# A nanobody against a TIGR02450 family Trp-rich protein

Our target is a TIGR02450 family Trp-rich protein from Pseudomonadota: MSTKINPKKLLLSKWTAVAPRNKEKHFIVTKLLLPENPPTPLEFIELEAVYSKRVHVLPWRALNDTAAWRPGWH

Our starting binder is this nanobody: QLQLVESGGGLVQAGGSMRLSCAASGFSGIYYRGWHRQAPGKQRELVAKILAGIITYDDSVKGRFTISRDNTKNTVYLQMNSLKVEDTAVYYCAAKAFEGYKRVTYWGQGTQVTVSS

Predicted structure:
């Protein structure tokens, strides 16, 4: 199944880690890391764990990996 | 700190099979898991990777090697079939994550795979 993520609509979206680590199961996209060179497309986001407030920087395309991420909080 | 521990290497005859494992410990946020190898006198080269869920193989191993993962154990595997003498190398697992805003590559210690004719 292929669902195209629109990265510009990721801000504040909710995500669940399929295999949580360090009690970090639920996440929110808190920032879109805009590139300095405008024709360069958005590549990275900040994903904040709800429990720890720890921020993880990831390529937004990592969220397409359904073995690692599930949309919504579950 | 993220730590990677490889296992499964050793001696095998050509045509044989071997499975390598790489367990990761530490934090979440890993977006790249991969296997690289370095034969004597050569540069380290990519064998197989999972980058943001997408699997890619070097052409020299397609159809013979399979990368897979068990995310509940934070472990990736390399199943190597139809091994050839030219597959002899030290095999390293790799992971990529961010420390702050800086991309960091983490390497395992390496495991020797020797394919005898």
């Amino acid at each position: 199944m292929s669902t195209k993520i629109n990265p510009k609509k990721l801000l504040l979206s909710k995500w669940t880690a399929v295999a949580p680590r360090n009690k970090e199961k639920h996440f929110i996209v808190t920032k879109l890391l805009l590139p300095e060179n405008p024709p360069t497309p958005l590549e990275f986001i900040e994903l904040e764990a709800v429990y720890s407030k720890r921020v993880h920087v990831l390529p937004w395309r990592a969220l397409n990996d359904t073995a690692a991420w599930r949309p919504g909080w579950h | 700190q993220l730590q990677l521990v490889e296992s499964g290497g050793g001696l095998v005859q050509a045509g044989g099979s071997m499975r390598l494992s790489c367990a990761a410990s530490g934090f979440s946020g890993i977006y790249y898991r991969g296997w690289h190898r370095q034969a004597p006198g050569k540069q380290r080269e990519l064998v197989a990777k999972i980058l943001a869920g997408i699997i890619t193989y070097d052409d020299s191993v397609k159809g013979r090697f399979t990368i897979s993962r068990d995310n509940t154990k934070n472990t990736v595997y390399l199943q190597m079939n139809s091994l050839k003498v030219e597959d002899t190398a030290v095999y390293y697992c790799a992971a990529k994550a961010f420390e702050g805003y800086k991309r960091v590559t983490y390497w395992g210690q390496g495991t020797q795979v020797t394919v005898s004719s």

The site spans target strands carrying Phe27, Phe44, Glu46 and His56 through Pro59, a helix carrying Arg61 and Ala62, and nearby loops. Numbering runs sequentially along each chain, without an antibody scheme. Every structure and binding effect here is computed, not measured.

## CDR3 and its neighboring loops

We begin in the binder's CDR3, with phenylalanine 98 to glycine. The starting design cannot be placed reliably on the target, so we cannot say what its residues touch. Predicted affinity falls. The mutant's placement is also uncertain, leaving no contacts to explain why.

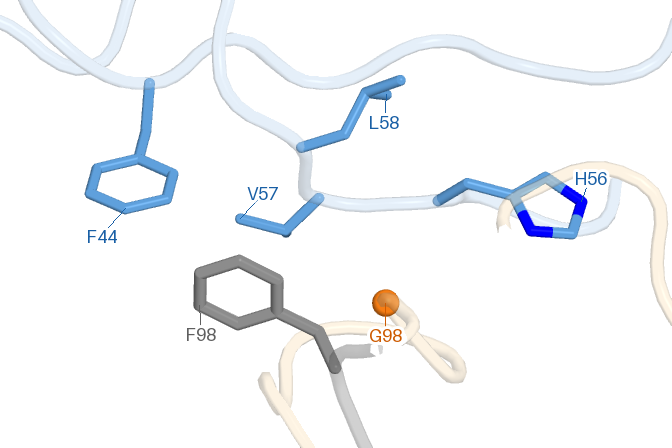
Phenylalanine 98 to glycine, with the old side chain gray, the new residue orange, and target Phe44, His56, Val57 and Leu58 blue. These views use one predicted model apiece and draw its polar contacts as dashes; only those that persist from model to model count as bonds in the text.

Next, in the same loop, comes tyrosine 101 to glutamine. This mutant is less likely to bind, by the model. An amide replaces the ring, but no dependable complex shows what that changes.

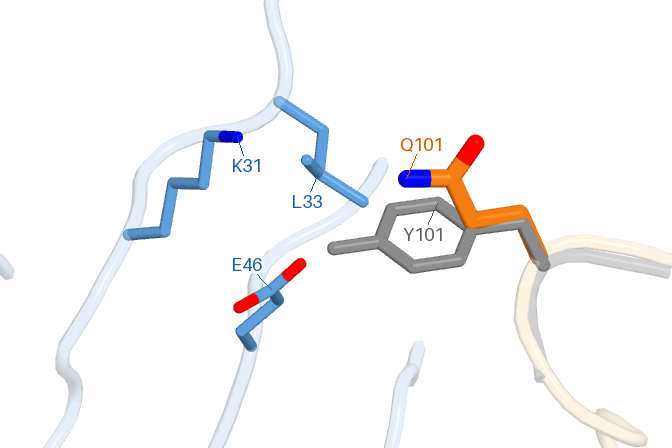
Tyrosine 101 to glutamine, with target Lys31, Leu33 and Glu46.

What about a positive charge there, tyrosine 101 to lysine? It is inferior to the start by the score, and its position on the target is unresolved. Both replacements remove an aromatic ring, which may be what matters.

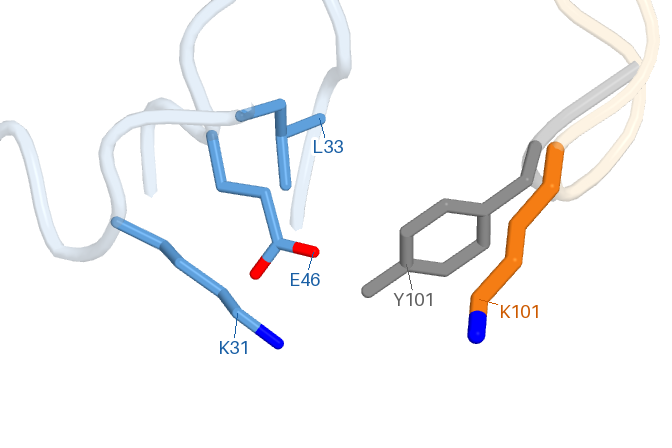
Tyrosine 101 to lysine, with target Lys31, Leu33 and Glu46.

In CDR2, glycine 53 to asparagine adds a polar side chain. The mutation is predicted to be deleterious. Perhaps the loop needs glycine's flexibility, though we have no trustworthy geometry to check.

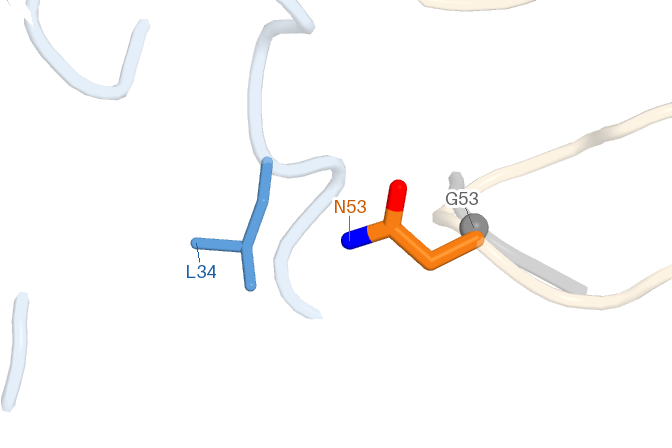
Glycine 53 to asparagine, with target Leu34 and the old binder laid onto the new pose.

Back in CDR3, we have glycine 100 to isoleucine. Predicted affinity falls, and the placement stays uncertain. A branched side chain could restrict how this loop bends.

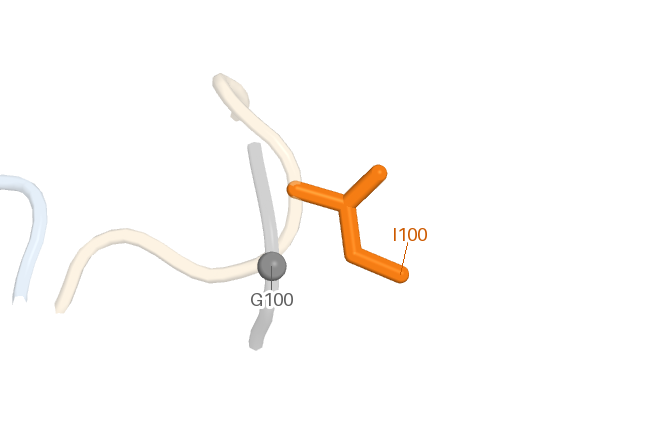
Glycine 100 to isoleucine, with no target residue close enough to draw.

Alanine 52 to tryptophan puts a large ring system into CDR2. By the model, binding becomes less likely. Bulk is a possible cause, but the complex is too poorly defined to tell.

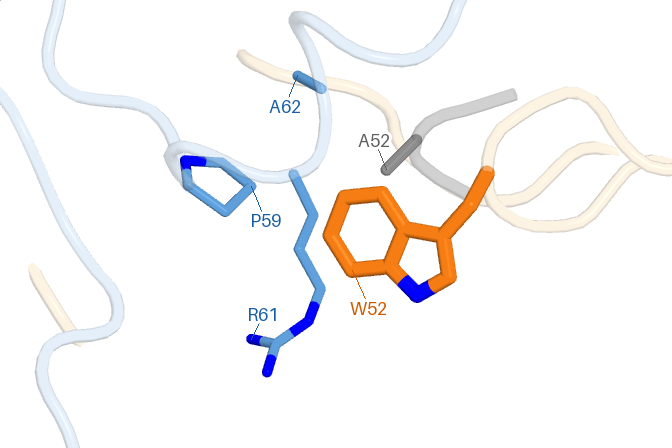
Alanine 52 to tryptophan, with target Pro59, Arg61 and Ala62.

Now two mutations arrive together: serine 28 to methionine in CDR1 and arginine 103 to tyrosine in CDR3. The pair is inferior by the score. We have no reliable contacts and cannot separate their effects, so the start remains the best design so far.

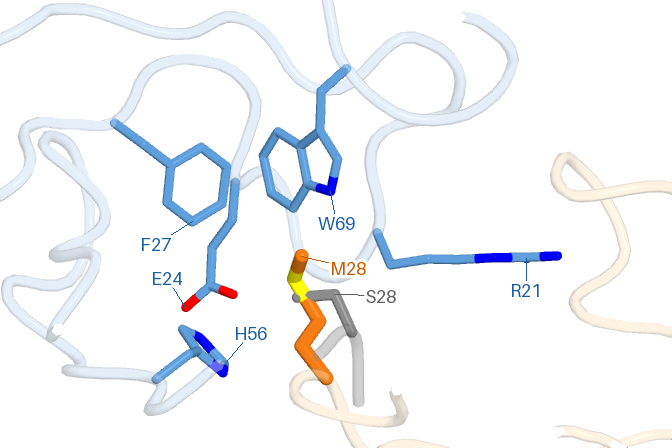
Serine 28 to methionine, with target Arg21, Glu24, Phe27, His56 and Trp69.

## Around target Pro59 and the helix

Consider alanine 52 to asparagine, again from a residue whose contacts are unknown. Predicted affinity rises sharply, and we carry the mutation forward. The nanobody now has a well-defined position, with its Asn52 against target Arg61 and Ala62. A medium-sized side chain plausibly fills a space beside the helix that alanine leaves empty and tryptophan overfills.

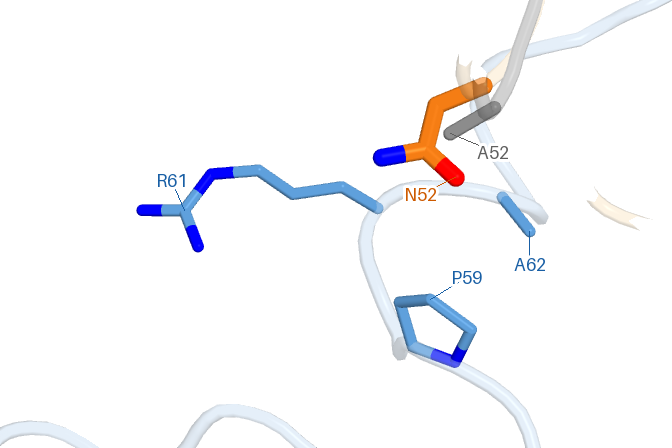
Alanine 52 to asparagine, with target Pro59, Arg61 and Ala62.

On that background comes tyrosine 31 to aspartate, at a CDR1 residue resting on target Pro59. The mutant is far less likely to bind, by the model. It no longer settles convincingly on the target. Aromatic rings stack well against proline, and a short, charged aspartate is probably a poor substitute.

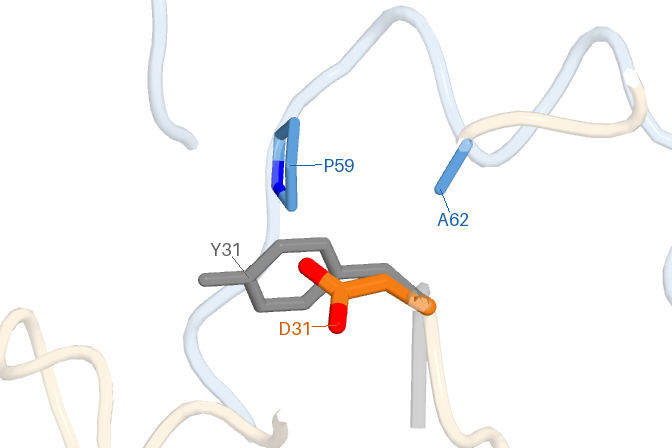
Tyrosine 31 to aspartate, laid onto the earlier design's pose, with target Pro59 and Ala62.

## CDR1 at target Phe27 and His56

The next mutant combines serine 28 to alanine with leucine 51 to glutamate. The serine only grazes target Arg21, Glu24, Phe27 and His56, while the leucine has no consistent partner on the target. The pair is predicted to be beneficial, and both mutations join the best design so far. Binder Ala28 sits against target Phe27 and His56, whereas Glu51 makes no lasting target contact. A methyl group may suit those rings better than a hydroxyl, but we cannot credit either mutation alone.

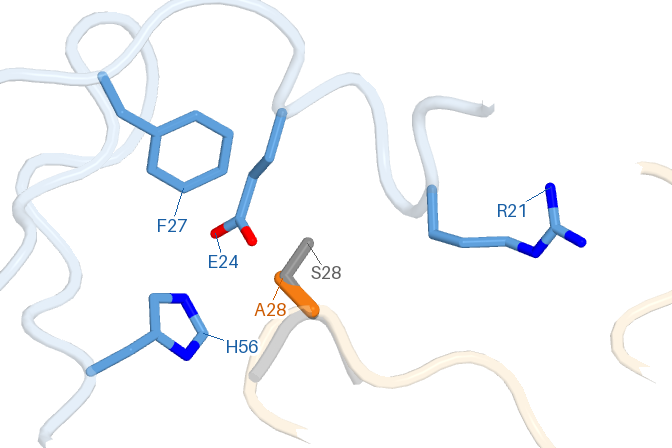
Serine 28 to alanine, with target Arg21, Glu24, Phe27 and His56.

Alanine 28 to glycine then removes the methyl that meets those two rings. Predicted affinity falls. Glycine merely brushes target His56, suggesting that the small nonpolar contact helps in this design, although added backbone flexibility could also matter.

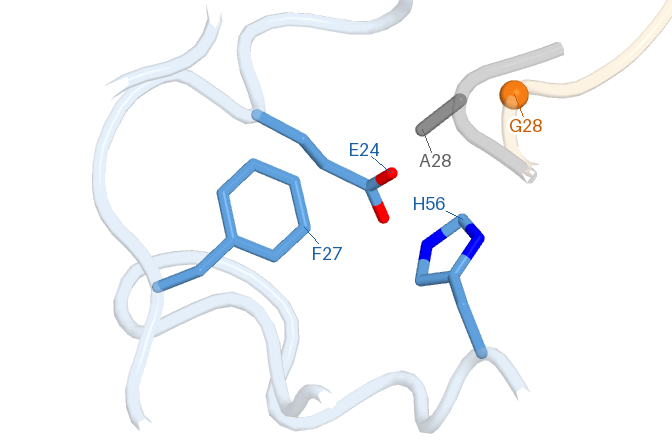
Alanine 28 to glycine, with target Glu24, Phe27 and His56.

## CDR3 on the target's strands

Take tyrosine 101 to methionine. The tyrosine lies against target Leu33, Glu46 and Val57 and hydrogen-bonds to Glu46. This mutation is predicted to be strongly deleterious. Methionine retains only the Leu33 contact. The position seems to need both a broad ring and a hydroxyl donor, which also fits the glutamine and lysine results.

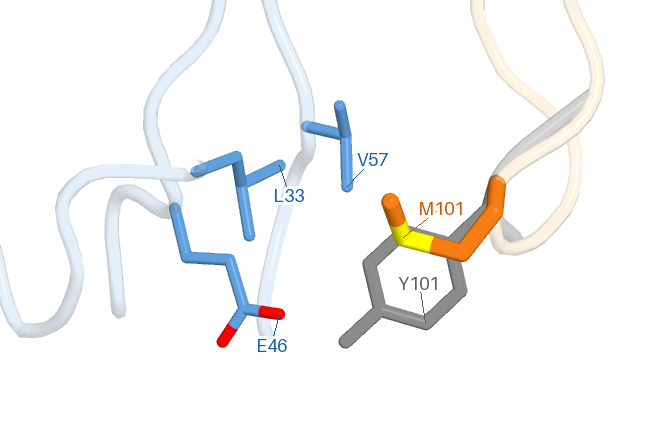
Tyrosine 101 to methionine, with target Leu33, Glu46 and Val57.

Arginine 103 to glutamine changes a residue that leans on target Phe44. By the score, the mutant is far inferior. Glutamine finds no stable target contact, and binder Ala28 also loses target Phe27 and His56. Arginine's length and positive charge suit an aromatic ring, and that pairing may help orient the whole nanobody.

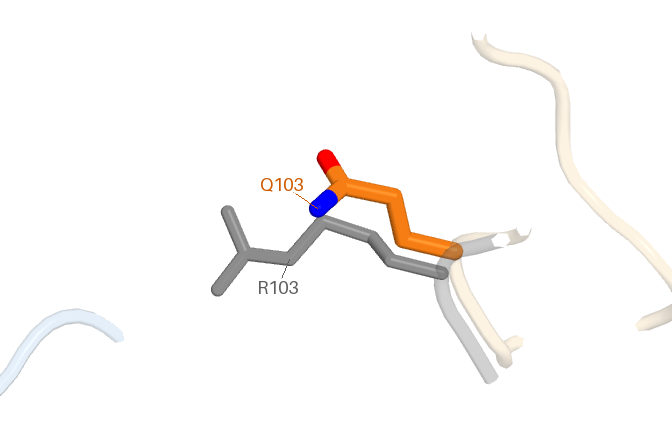
Arginine 103 to glutamine, with the old binder laid onto the new pose and no target residue close enough to draw.

## Across the three binding loops

Here we combine tyrosine 31 to alanine with asparagine 52 to tryptophan. Both original residues touch target Pro59, and the asparagine also meets Arg61 and Ala62. Predicted affinity falls steeply, and the binder can no longer be placed with confidence. Either mutation could be responsible, since replacing Tyr31 and introducing Trp52 each fare poorly in earlier mutants.

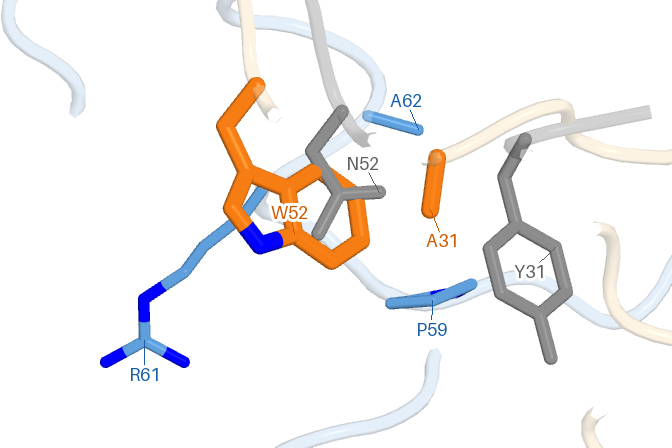
Asparagine 52 to tryptophan and tyrosine 31 to alanine, with target Pro59, Arg61 and Ala62.

Another pair is alanine 28 to tryptophan with glycine 100 to isoleucine. The alanine contacts target Phe27 and His56, and the glycine skims target Val57. The model makes this mutant much less likely to bind.

Yet binder Trp28 spreads over target Ala17, Pro20, Arg21, Glu24, Phe27, His56 and Trp69, hydrogen-bonding to Glu24, and binder Arg103 gains a salt bridge to target Glu43. Meanwhile, binder Ile100 has no persistent target contact, and Phe98 loses target Leu58. A disturbed CDR3 may outweigh the gains, consistent with the earlier isoleucine mutant, but the tryptophan's own effect is unknown.

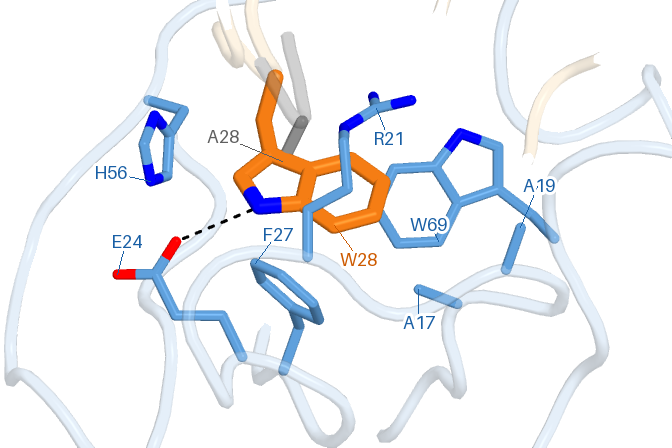
Alanine 28 to tryptophan, with target residues including Arg21, Glu24, Phe27, His56 and Trp69.

Phenylalanine 98 to glycine now returns, in a design where the ring touches target Phe44, Val57 and Leu58. It is predicted to be roughly neutral, and we keep phenylalanine.

Binder Gly98 and Ala28 gain backbone hydrogen bonds with target His56, binder Gly100 pairs backbone to backbone with target Val55, and binder Tyr31 reaches target Leu58. In exchange, the ring's contacts go, Ala28 stops packing against His56, and binder Tyr101 loses target Leu33 and its hydrogen bond to Glu46. These changes may roughly cancel. Compare the same mutation in the starting design, and you see that its effect depends on the background.

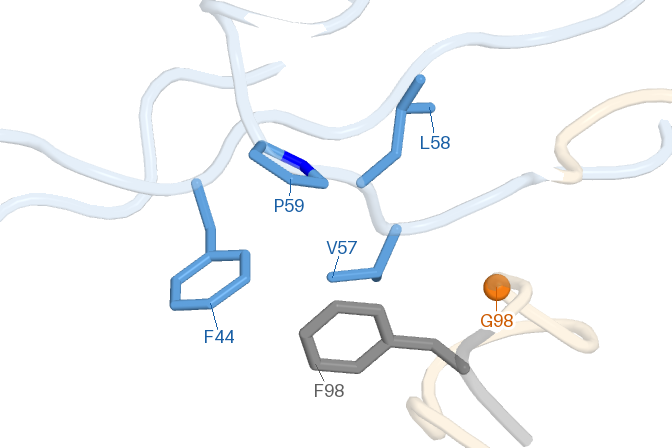
Phenylalanine 98 to glycine, with target Phe44, Val57, Leu58 and Pro59.

Asparagine 52 to valine replaces the amide beside target Pro59, Arg61 and Ala62 with a nonpolar group. Predicted affinity is about unchanged, so asparagine stays. Valine touches the same residues, which suggests that size matters more than polarity here.

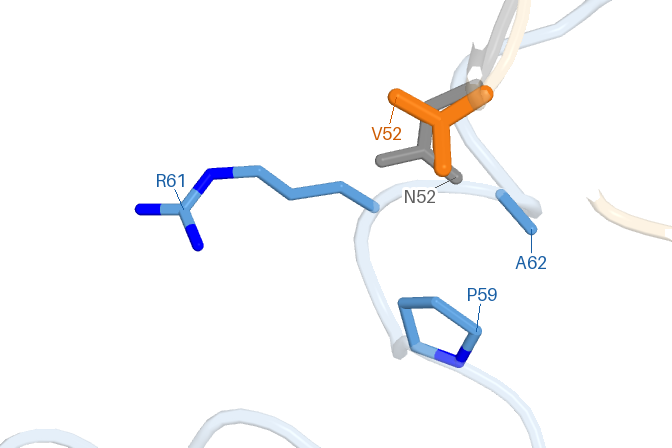
Asparagine 52 to valine, with target Pro59, Arg61 and Ala62.

In CDR1, glycine 29 to leucine alters a residue in faint contact with target His56 and Leu58. This mutant is superior by the score, and we keep it. The leucine nestles among target Phe27, His56, Leu58 and Trp69. Binder Phe27 gains target Asn22 and binder Tyr31 gains target Leu58, while Ala28 gives up target Phe27 and His56. Leucine appears to take over this largely hydrophobic patch and cover it more fully.

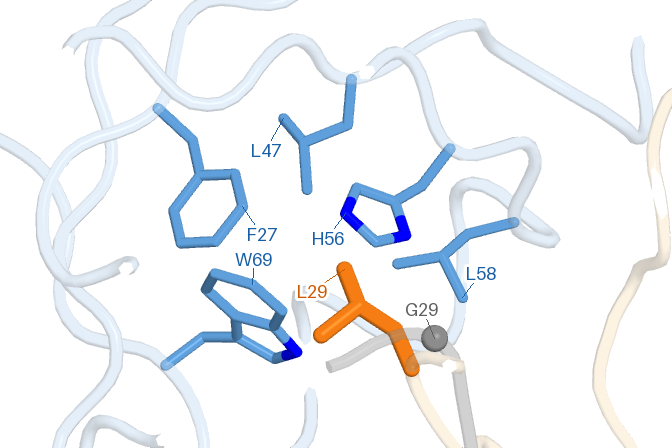
Glycine 29 to leucine, with target Phe27, Leu47, His56, Leu58 and Trp69.

## The whole interface

The best design overall carries Ala28, Leu29, Glu51 and Asn52: QLQLVESGGGLVQAGGSMRLSCAASGFALIYYRGWHRQAPGKQRELVAKIENGIITYDDSVKGRFTISRDNTKNTVYLQMNSLKVEDTAVYYCAAKAFEGYKRVTYWGQGTQVTVSS

By the model, it is far more likely to bind than the start, and its interface is predicted with confidence.

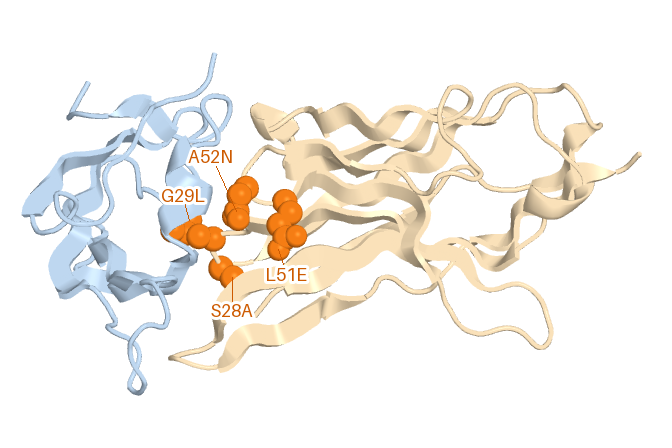
The whole final complex, with the target pale blue, the binder pale orange, and side chains that differ from the start as orange spheres.

So what does this target want? In CDR1, the predictions favor leucine at 29 against the patch around target Phe27 and Trp69, alanine beside it at 28, and tyrosine at 31 over target Leu58 and Pro59. In CDR2, they favor a medium-sized residue at 52, asparagine or valine, against the helix. In the final complex, the asparagine also hydrogen-bonds to the backbone of target Ala62.

In CDR3, they favor tyrosine at 101 for packing and a hydrogen bond to target Glu46, and arginine at 103 against target Phe44. Binder Phe98 covers the strands but can be replaceable, depending on the background. Further modelled contacts, untested by mutation, include binder Gly26 with target Asn22 and a salt bridge from framework Arg69 to target Asp65.

The predictions argue against removing the binder's tyrosines at 31 and 101, shortening Arg103 to glutamine, placing tryptophan at 52, or replacing Gly53 with asparagine or Gly100 with isoleucine. They also caution against judging a mutant by its new contacts without asking what it loses elsewhere.